# Antibody substitutions at a polar site on isomaltosyltransferase

A lone tryptophan stands out among the mostly small, polar and acidic residues of this site on isomaltosyltransferase (ctsY) from Sporosarcina globispora. The binder is an antibody Fv, with its heavy chain (HC) and light chain (LC) each numbered sequentially. All structures and outcomes are computed, and none is confirmed by experiment.

Target sequence: VEYEAEFGVQSGVSTNTNHAGYTGTGFVDGFETLGDNVAFDVSVKAAGTYTMKVRYSSGAGNGSRAIYVNNTKVTDLALPQTTSWDTWGTATFSVSLSTGLNTVKVSYDGTSSLGINFDNIAIV

Starting design: VH: EVQLVESGGGLVQPGRSLRLSCAASGFTFDDYAIHWVRLAPGKGLEWVSGISYDSGSIGYADSVKGRFTISRDNAKNSLYLQMNSLRAEDTALYYCAKDHWRRKESYAFDVWGQGTTVTVSS VL: QSVVTQPPSASGSLGQSVTISCTGTSSDVGGFHYVSWYQQHPGKAPKLMIQIVSKRPSGVPDRFSGSKSGNTASLTVSGLQAEDEADYYCSSWAGSNLVFGGGTKLTVL

Here is the predicted structure of the unmutated complex.
């Protein structure tokens, strides 16, 4: 299941379309201030380990974003440099989710780096 | 202290050329996009041209395309505007201005120079 | 061919609020969140007051606020002070270029 960043709950960030190759209607940028984030309501039928995929562009270097599940930080996800701001990478990690509703955030916190363009997440 | 200082303005006849320079200090120049913006009497501010931190993206206003060339020399912390085939309507105070975001575009300019005046007149 | 329109003048009394509009199209103000506001006093360089529609840079008083609805962005200056008398410009990304509004001269009465 894919969750488009522009349809998440945005805090301190905004949706734009000035780079090519995003899915849906845009991508999110503007991760500038500590606590800037996009939040998603992710519902799963069973508690367990899921694969999370983050589609992003990081044209200026190797970036990173903090991932929170239910307000607990679970990782600092590396976002390796893409060849341009119009090319997109996928960063993948394992995430533990509870039965039912989980709040998943892609956040700029004190360990995060660089501006990035954030397109979507997928839970599989 | 973050500064931008423009130079190279002057009085020139139509059809002639000028080269403007912008010297940057107090910040890591190759982390930021830099732009030229001009202020003409009675017309207000007009974006002229912009260049990304790595020169990978360059833009021009339609009114200057084909006549003006923007460039940067990151080793010298300098931005340039080559202005060819000058016209009376290019008469303005020319500012260089720094994009607010590091290595990402905001199209918002947090640091401006004091400007250099270009007058195109017979 | 974006056109961004500001009123040529605005005024308010000390302590009151004034709102300056910046009207474009769906291809600029309505289509991008790269919308900024600048204050310019005579003989001085412009100063960034608002970026990304509504974010204040560090050092800008919170009596300056920005918003957008549809194709119109707005700058509101509350608690007007004498030093707020200046020219105000909006700007917006327009897809391949940046556009400025024509400027608004704010007079404090």
């Amino acid at each position: 299941v894919e969750y488009e960043a522009e349809f998440g709950v945005q805090s301190g960030v905004s949706t734009n379309t000035n780079h090519a190759g995003y899915t849906g209607t845009g991508f999110v940028d503007g991760f500038e201030t500590l606590g800037d984030n996009v939040a998603f309501d992710v519902s799963v039928k069973a508690a367990g380990t899921y694969t999370m995929k983050v589609r992003y562009s990081s044209g200026a270097g190797n970036g990173s974003r903090a991932i929170y599940v239910n307000n607990t930080k679970v990782t600092d996800l590396a976002l390796p440099q893409t060849t341009s701001w119009d090319t997109w990478g996928t960063a993948t990690f394992s995430v533990s989710l509870s039965t039912g509703l989980n709040t998943v955030k892609v956040s700029y916190d004190g360990t995060s780096s660089l501006g990035i363009n954030f397109d979507n997440i997928a839970i599989v | 202290e973050v500064q931008l200082v423009e130079s190279g303005g002057g009085l020139v006849q139509p059809g002639r050329s000028l080269r403007l320079s912008c010297a940057a200090s107090g910040f890591t120049f190759d982390d930021y996009a830099i732009h030229w913006v001009r202020l003409a009497p009675g017309k207000g501010l007009e974006w002229v041209s912009g260049i990304s931190y790595d020169s990978g993206s360059i833009g021009y206003a339609d009114s200057v395309k084909g006549r003006f060339t923007i460039s940067r020399d990151n080793a010298k912390n300098s931005l340039y505007l080559q202005m060819n085939s000058l016209r009376a309507e290019d008469t303005a105070l020319y500012y260089c201005a720094k994009d607010h975001w590091r290595r990402k575009e905001s199209y918002a300019f947090d640091v401006w120079g004091q400007g250099t005046t270009v007058t195109v007149s017979s | 061919q974006s056109v961004v329109t500001q009123p040529p003048s605005a005024s308010g009394s000390l302590g009151q609020s004034v709102t300056i509009s910046c009207t474009g199209t769906s291809s600029d103000v309505g289509g991008f969140h790269y919308v900024s506001w600048y204050q310019q006093h005579p003989g001085k360089a412009p100063k960034l007051m608002i970026q990304i529609v509504s974010k204040r840079p560090s050092g800008v008083p919170d009596r300056f606020s920005g918003s957008k609805s549809g194709n119109t962005a707005s700058l509101t200056v509350s608690g007007l002070q004498a030093e707020d008398e200046a020219d105000y410009y909006c700007s917006s990304w327009a897809g391949s270029n940046l556009v400025f509004g024509g400027g608004t001269k704010l007079t404090v009465l």

Each mutant is built on and compared with the reference, the best design so far.

## HC W to M at 101, LC Y to F at 34

The model suggests that HC W to M at position 101 with LC Y to F at position 34 leaves affinity far lower. In the reference, HC W101 in CDR-H3 lies against target G30 and E32 and hydrogen-bonds to E32, while LC Y34 in CDR-L1 bonds to target N18 and D29. Neither new side chain can donate these bonds, and the mutant has no reliable placement.

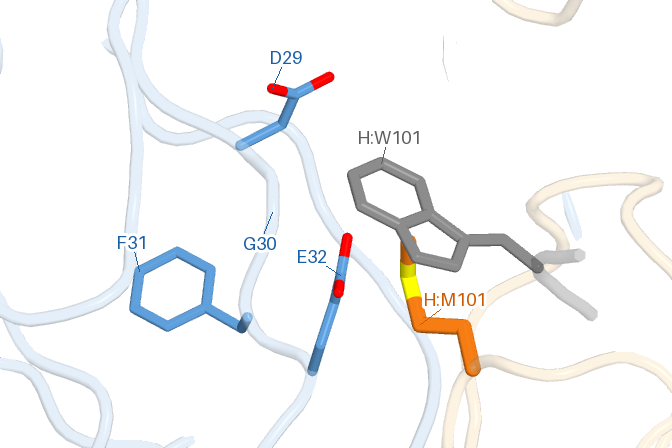
HC W to M at position 101, with the old side chain gray, the new one orange and target D29, G30, F31 and E32 blue. Here and below, any dashes link polar atoms that lie close in one sampled model; the discussion ignores those that don't recur across predictions.

## HC W to N at 101, LC W to H at 93

HC W to N at position 101 with LC W to H at position 93 is expected to weaken binding greatly. The pose is uncertain. Since LC W93 in CDR-L3 only grazes target N18, losing the broad HC ring seems the likelier cause.

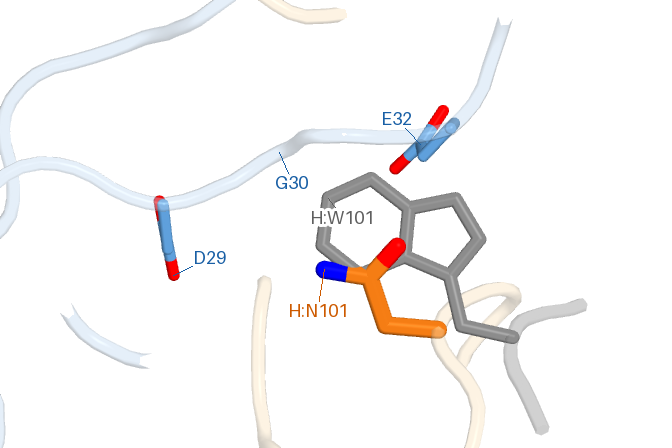
HC W to N at position 101, with target D29, G30 and E32.

## HC W to M at 101, LC F to W at 32

If the binder takes on HC W to M at position 101 and LC F to W at position 32, engagement will likely be severely impaired. The pair removes a hydrogen-bond donor to target E32 and enlarges the CDR-L1 ring resting on target N18. No dependable complex emerges.

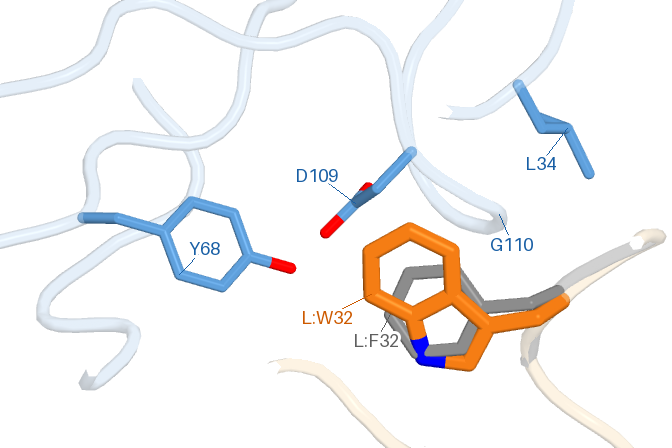
LC F to W at position 32, with the reference overlaid on the new pose near target L34, Y68, D109 and G110.

## HC W to K at 101, LC Y to S at 34

The model suggests that HC W to K at position 101 with LC Y to S at position 34 leaves affinity much lower. Lysine could pair with target E32, but the rings covering target G30, N16 and N18 are gone, and the new contacts cannot be trusted.

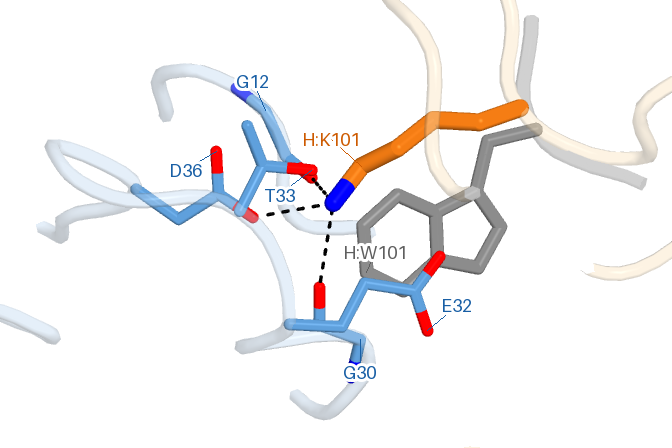
HC W to K at position 101, with the reference overlaid on the new pose near target G30, E32 and D36.

## LC I to Y at 52, LC W to Y at 93

LC I to Y at position 52 with LC W to Y at position 93 is expected to improve binding greatly, and both enter the reference. In CDR-L2, isoleucine merely brushes target S14. Tyrosine covers target V13, S14 and G30 and hydrogen-bonds to the S14 and D29 backbones and the D29 side chain. A flat ring tipped with a hydroxyl suits such exposed backbone and plausibly supplies most of the gain, though its effect is not isolated.

LC Y93 settles against target N18. Elsewhere, LC H33 and Y34 gain bonds to target S14 and N16 respectively, while HC E105 releases target N18 and H19.

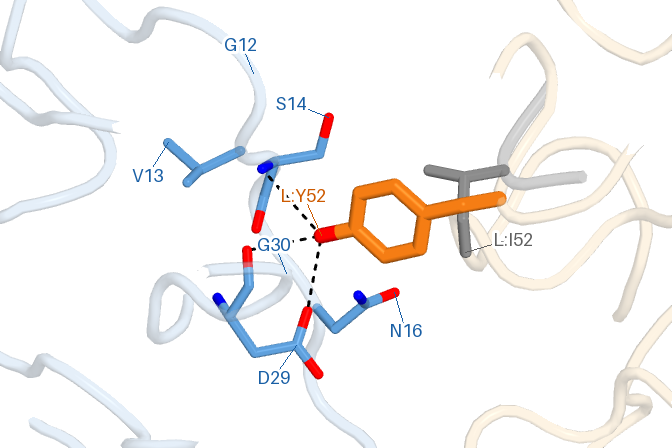
LC I to Y at position 52, with target V13, S14, D29 and G30.

## HC H to Q at 100, LC F to N at 32

With HC H to Q at position 100 and LC F to N at position 32, engagement will likely be sharply impaired. The histidine bonds to target E32, and the phenylalanine covers target N18. Two amides may replace these rings poorly, but the pose is too uncertain to show how.

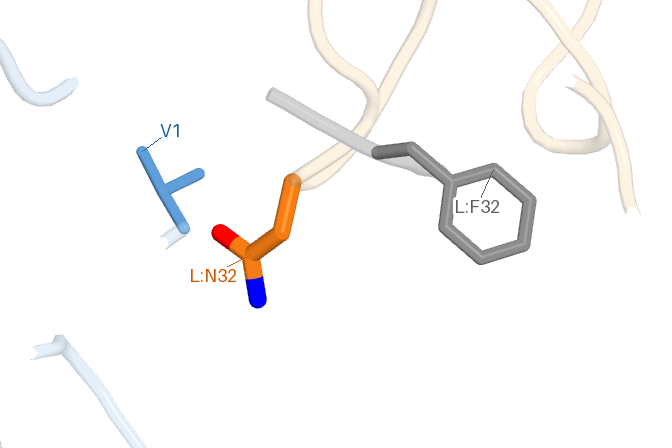
LC F to N at position 32, with the reference overlaid on the new pose near target V1.

## HC H to N at 100, LC Y to G at 52

The model suggests that HC H to N at position 100 with LC Y to G at position 52 leaves affinity far lower. No convincing pose remains. Glycine lacks the side chain that bridges target S14 and D29, and asparagine may fall short of target E32.

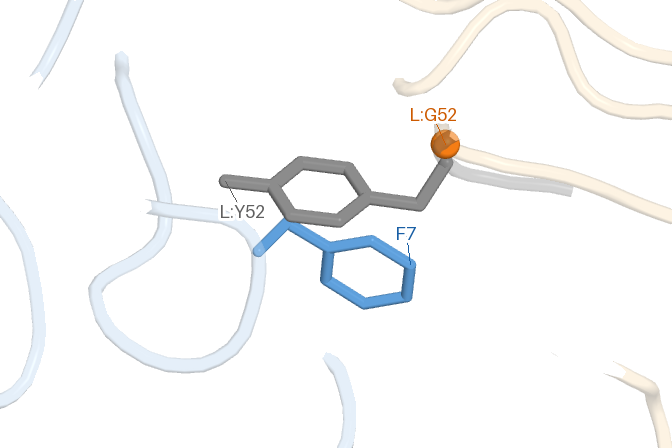
LC Y to G at position 52, with the reference overlaid on the new pose near target F7.

## HC Y to L at 107, LC Y to N at 93

HC Y to L at position 107 with LC Y to N at position 93 is expected to weaken binding severely. Both tyrosines meet target N18, HC Y107 only faintly. These modest contacts do not explain why the mutant cannot be placed reliably.

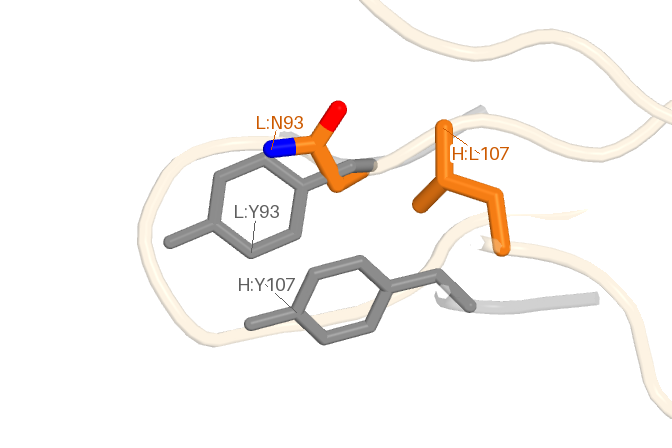
LC Y to N at position 93 and HC Y to L at position 107, with the reference overlaid on the new pose and no target residue close enough to draw.

## HC H to R at 100, LC Q to N at 51

If the binder takes on HC H to R at position 100 and LC Q to N at position 51, engagement will likely be slightly enhanced. Arginine replaces a hydrogen bond to target E32 with a salt bridge, while the shorter framework amide at LC 51 keeps its bond to that glutamate. Charge pairing may explain the small gain. Both substitutions are carried forward.

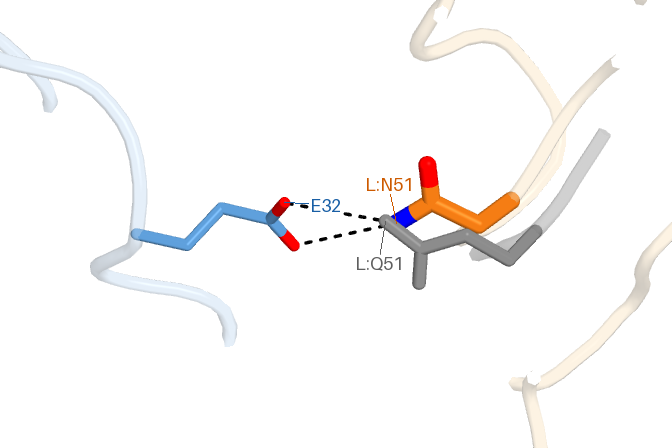
LC Q to N at position 51, with target E32.

## HC Y to M at 53, HC W to K at 101

The model suggests that HC Y to M at position 53 with HC W to K at position 101 leaves affinity lower. Methionine preserves the CDR-H2 contact with target A60. Lysine forms a salt bridge with target E32 and bonds to the F31 backbone, but the tryptophan's packing disappears, as does the bond from LC N51 to target E32. Added charge apparently does not make up for the ring.

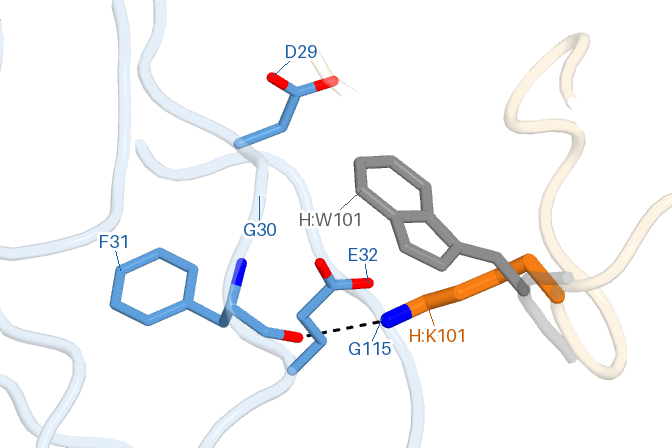
HC W to K at position 101, with target G30, F31 and E32.

## HC Y to V at 53, LC Y to G at 93

HC Y to V at position 53 with LC Y to G at position 93 is expected to leave binding about as is, and the reference stands. Valine scarcely reaches target A60, glycine gives up target N18, and LC K55 loses its salt bridge to target E32. Both tyrosines thus appear dispensable, which casts suspicion on leucine at HC 107 in the earlier pairing.

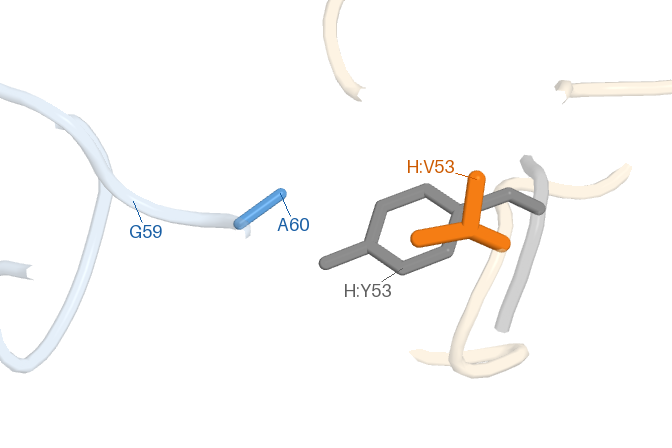
HC Y to V at position 53, with target G59 and A60.

## HC Y to W at 53, HC R to Y at 102

With HC Y to W at position 53 and HC R to Y at position 102, engagement will likely be enhanced, and this mutant becomes the reference. HC 53 shifts its contact from target A60 to the site's tryptophan, W85. HC Y102 keeps arginine's contact with target L114 and adds A60, while the HC R103 backbone gains a bond to target W85. The rings plausibly suit this less polar patch, though their contributions cannot be separated.

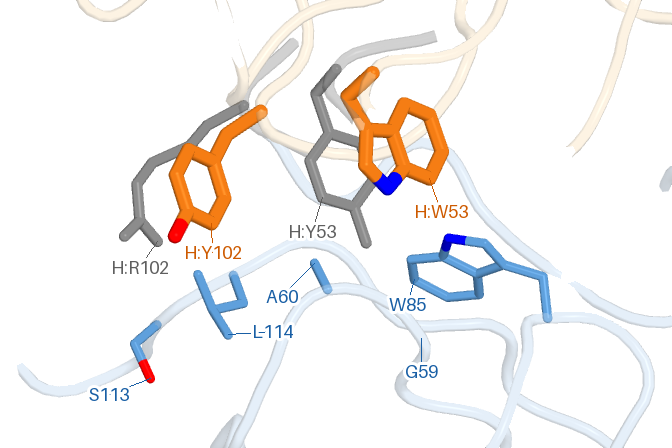
HC R to Y at position 102 and HC Y to W at position 53, with target A60, W85 and L114.

## HC W to Y at 101, HC K to Y at 104

The model suggests that HC W to Y at position 101 with HC K to Y at position 104 leaves affinity far lower. HC Y101 holds target E32 but loses G30. HC Y104 retains target W85 and N117, yet offers D29 a hydrogen bond in place of a salt bridge. Target E32 also loses its salt bridge to HC R100 and its bond to LC N51, so poorer charge compensation is a plausible cause.

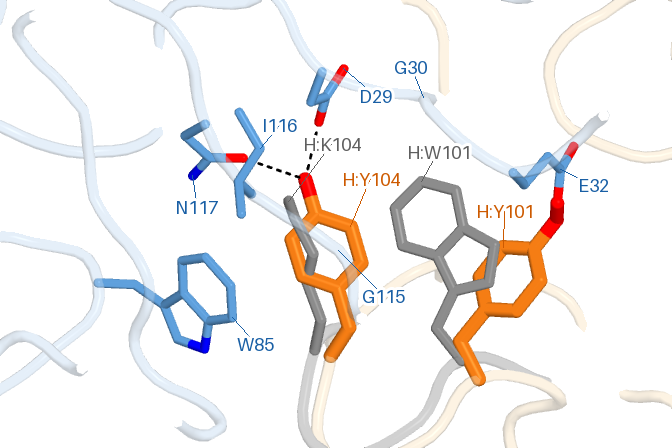
HC K to Y at position 104 and HC W to Y at position 101, with target D29, G30, E32, W85 and N117.

## HC R to N at 100, LC Y to Q at 93

HC R to N at position 100 with LC Y to Q at position 93 is expected to weaken binding. The short, neutral asparagine forfeits the salt bridge to target E32, and HC W53, W101 and K104 each lose some packing. New hydrogen bonds from LC Q93 to target N18, and from LC H33 to target N16 and T17, seem not to compensate.

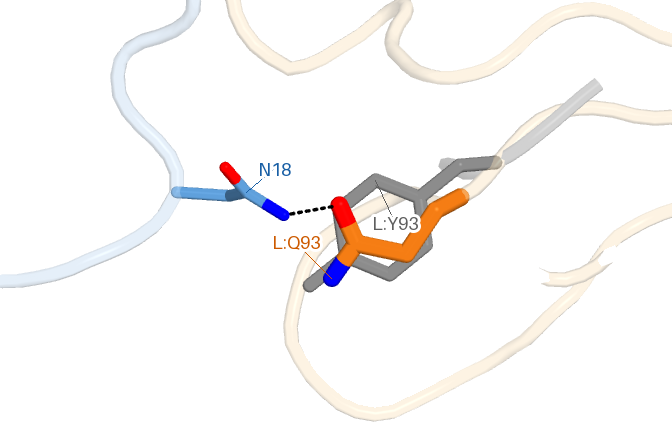
LC Y to Q at position 93, with target N18.

## The resulting design

The best design is the mutant that introduces HC W53 and Y102, retaining HC R100 and LC N51, Y52 and Y93. It has a confidently modelled interface and is predicted to bind far better than the start.

Final design: VH: EVQLVESGGGLVQPGRSLRLSCAASGFTFDDYAIHWVRLAPGKGLEWVSGISWDSGSIGYADSVKGRFTISRDNAKNSLYLQMNSLRAEDTALYYCAKDRWYRKESYAFDVWGQGTTVTVSS VL: QSVVTQPPSASGSLGQSVTISCTGTSSDVGGFHYVSWYQQHPGKAPKLMINYVSKRPSGVPDRFSGSKSGNTASLTVSGLQAEDEADYYCSSYAGSNLVFGGGTKLTVL

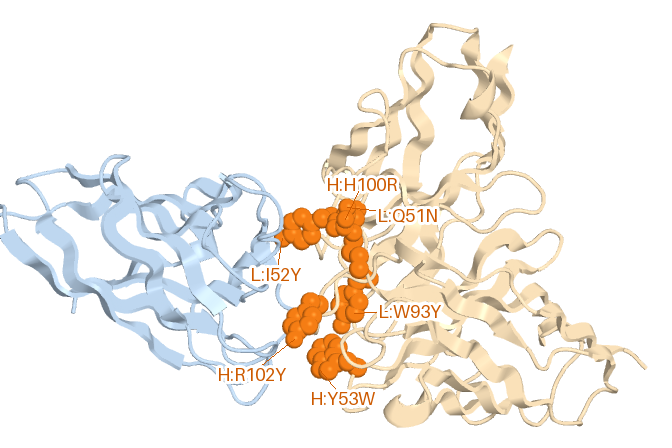
The final complex, with the target pale blue, the binder pale orange and side chains that differ from the start as orange spheres.

The predictions favor aromatic residues that both pack and hydrogen-bond: tyrosine at LC 52 against target S14 and D29, tyrosine at LC 34 against target N16, N18 and D29, and tryptophan at HC 101 against target G30 and E32. They also favor positive partners for the target's acids, with HC K104 at D29 and, by a smaller margin, HC R100 at E32. Rings at HC 53 and 102 together suit target A60, W85 and L114, although HC 53 and LC 93 tolerate small residues.

Because all substitutions come in pairs, these assignments remain inferences. On that basis, the predictions disfavor replacing HC W101 or Y107 or LC F32, Y34 or Y52, removing the charge at HC 104, and placing a neutral amide at HC 100.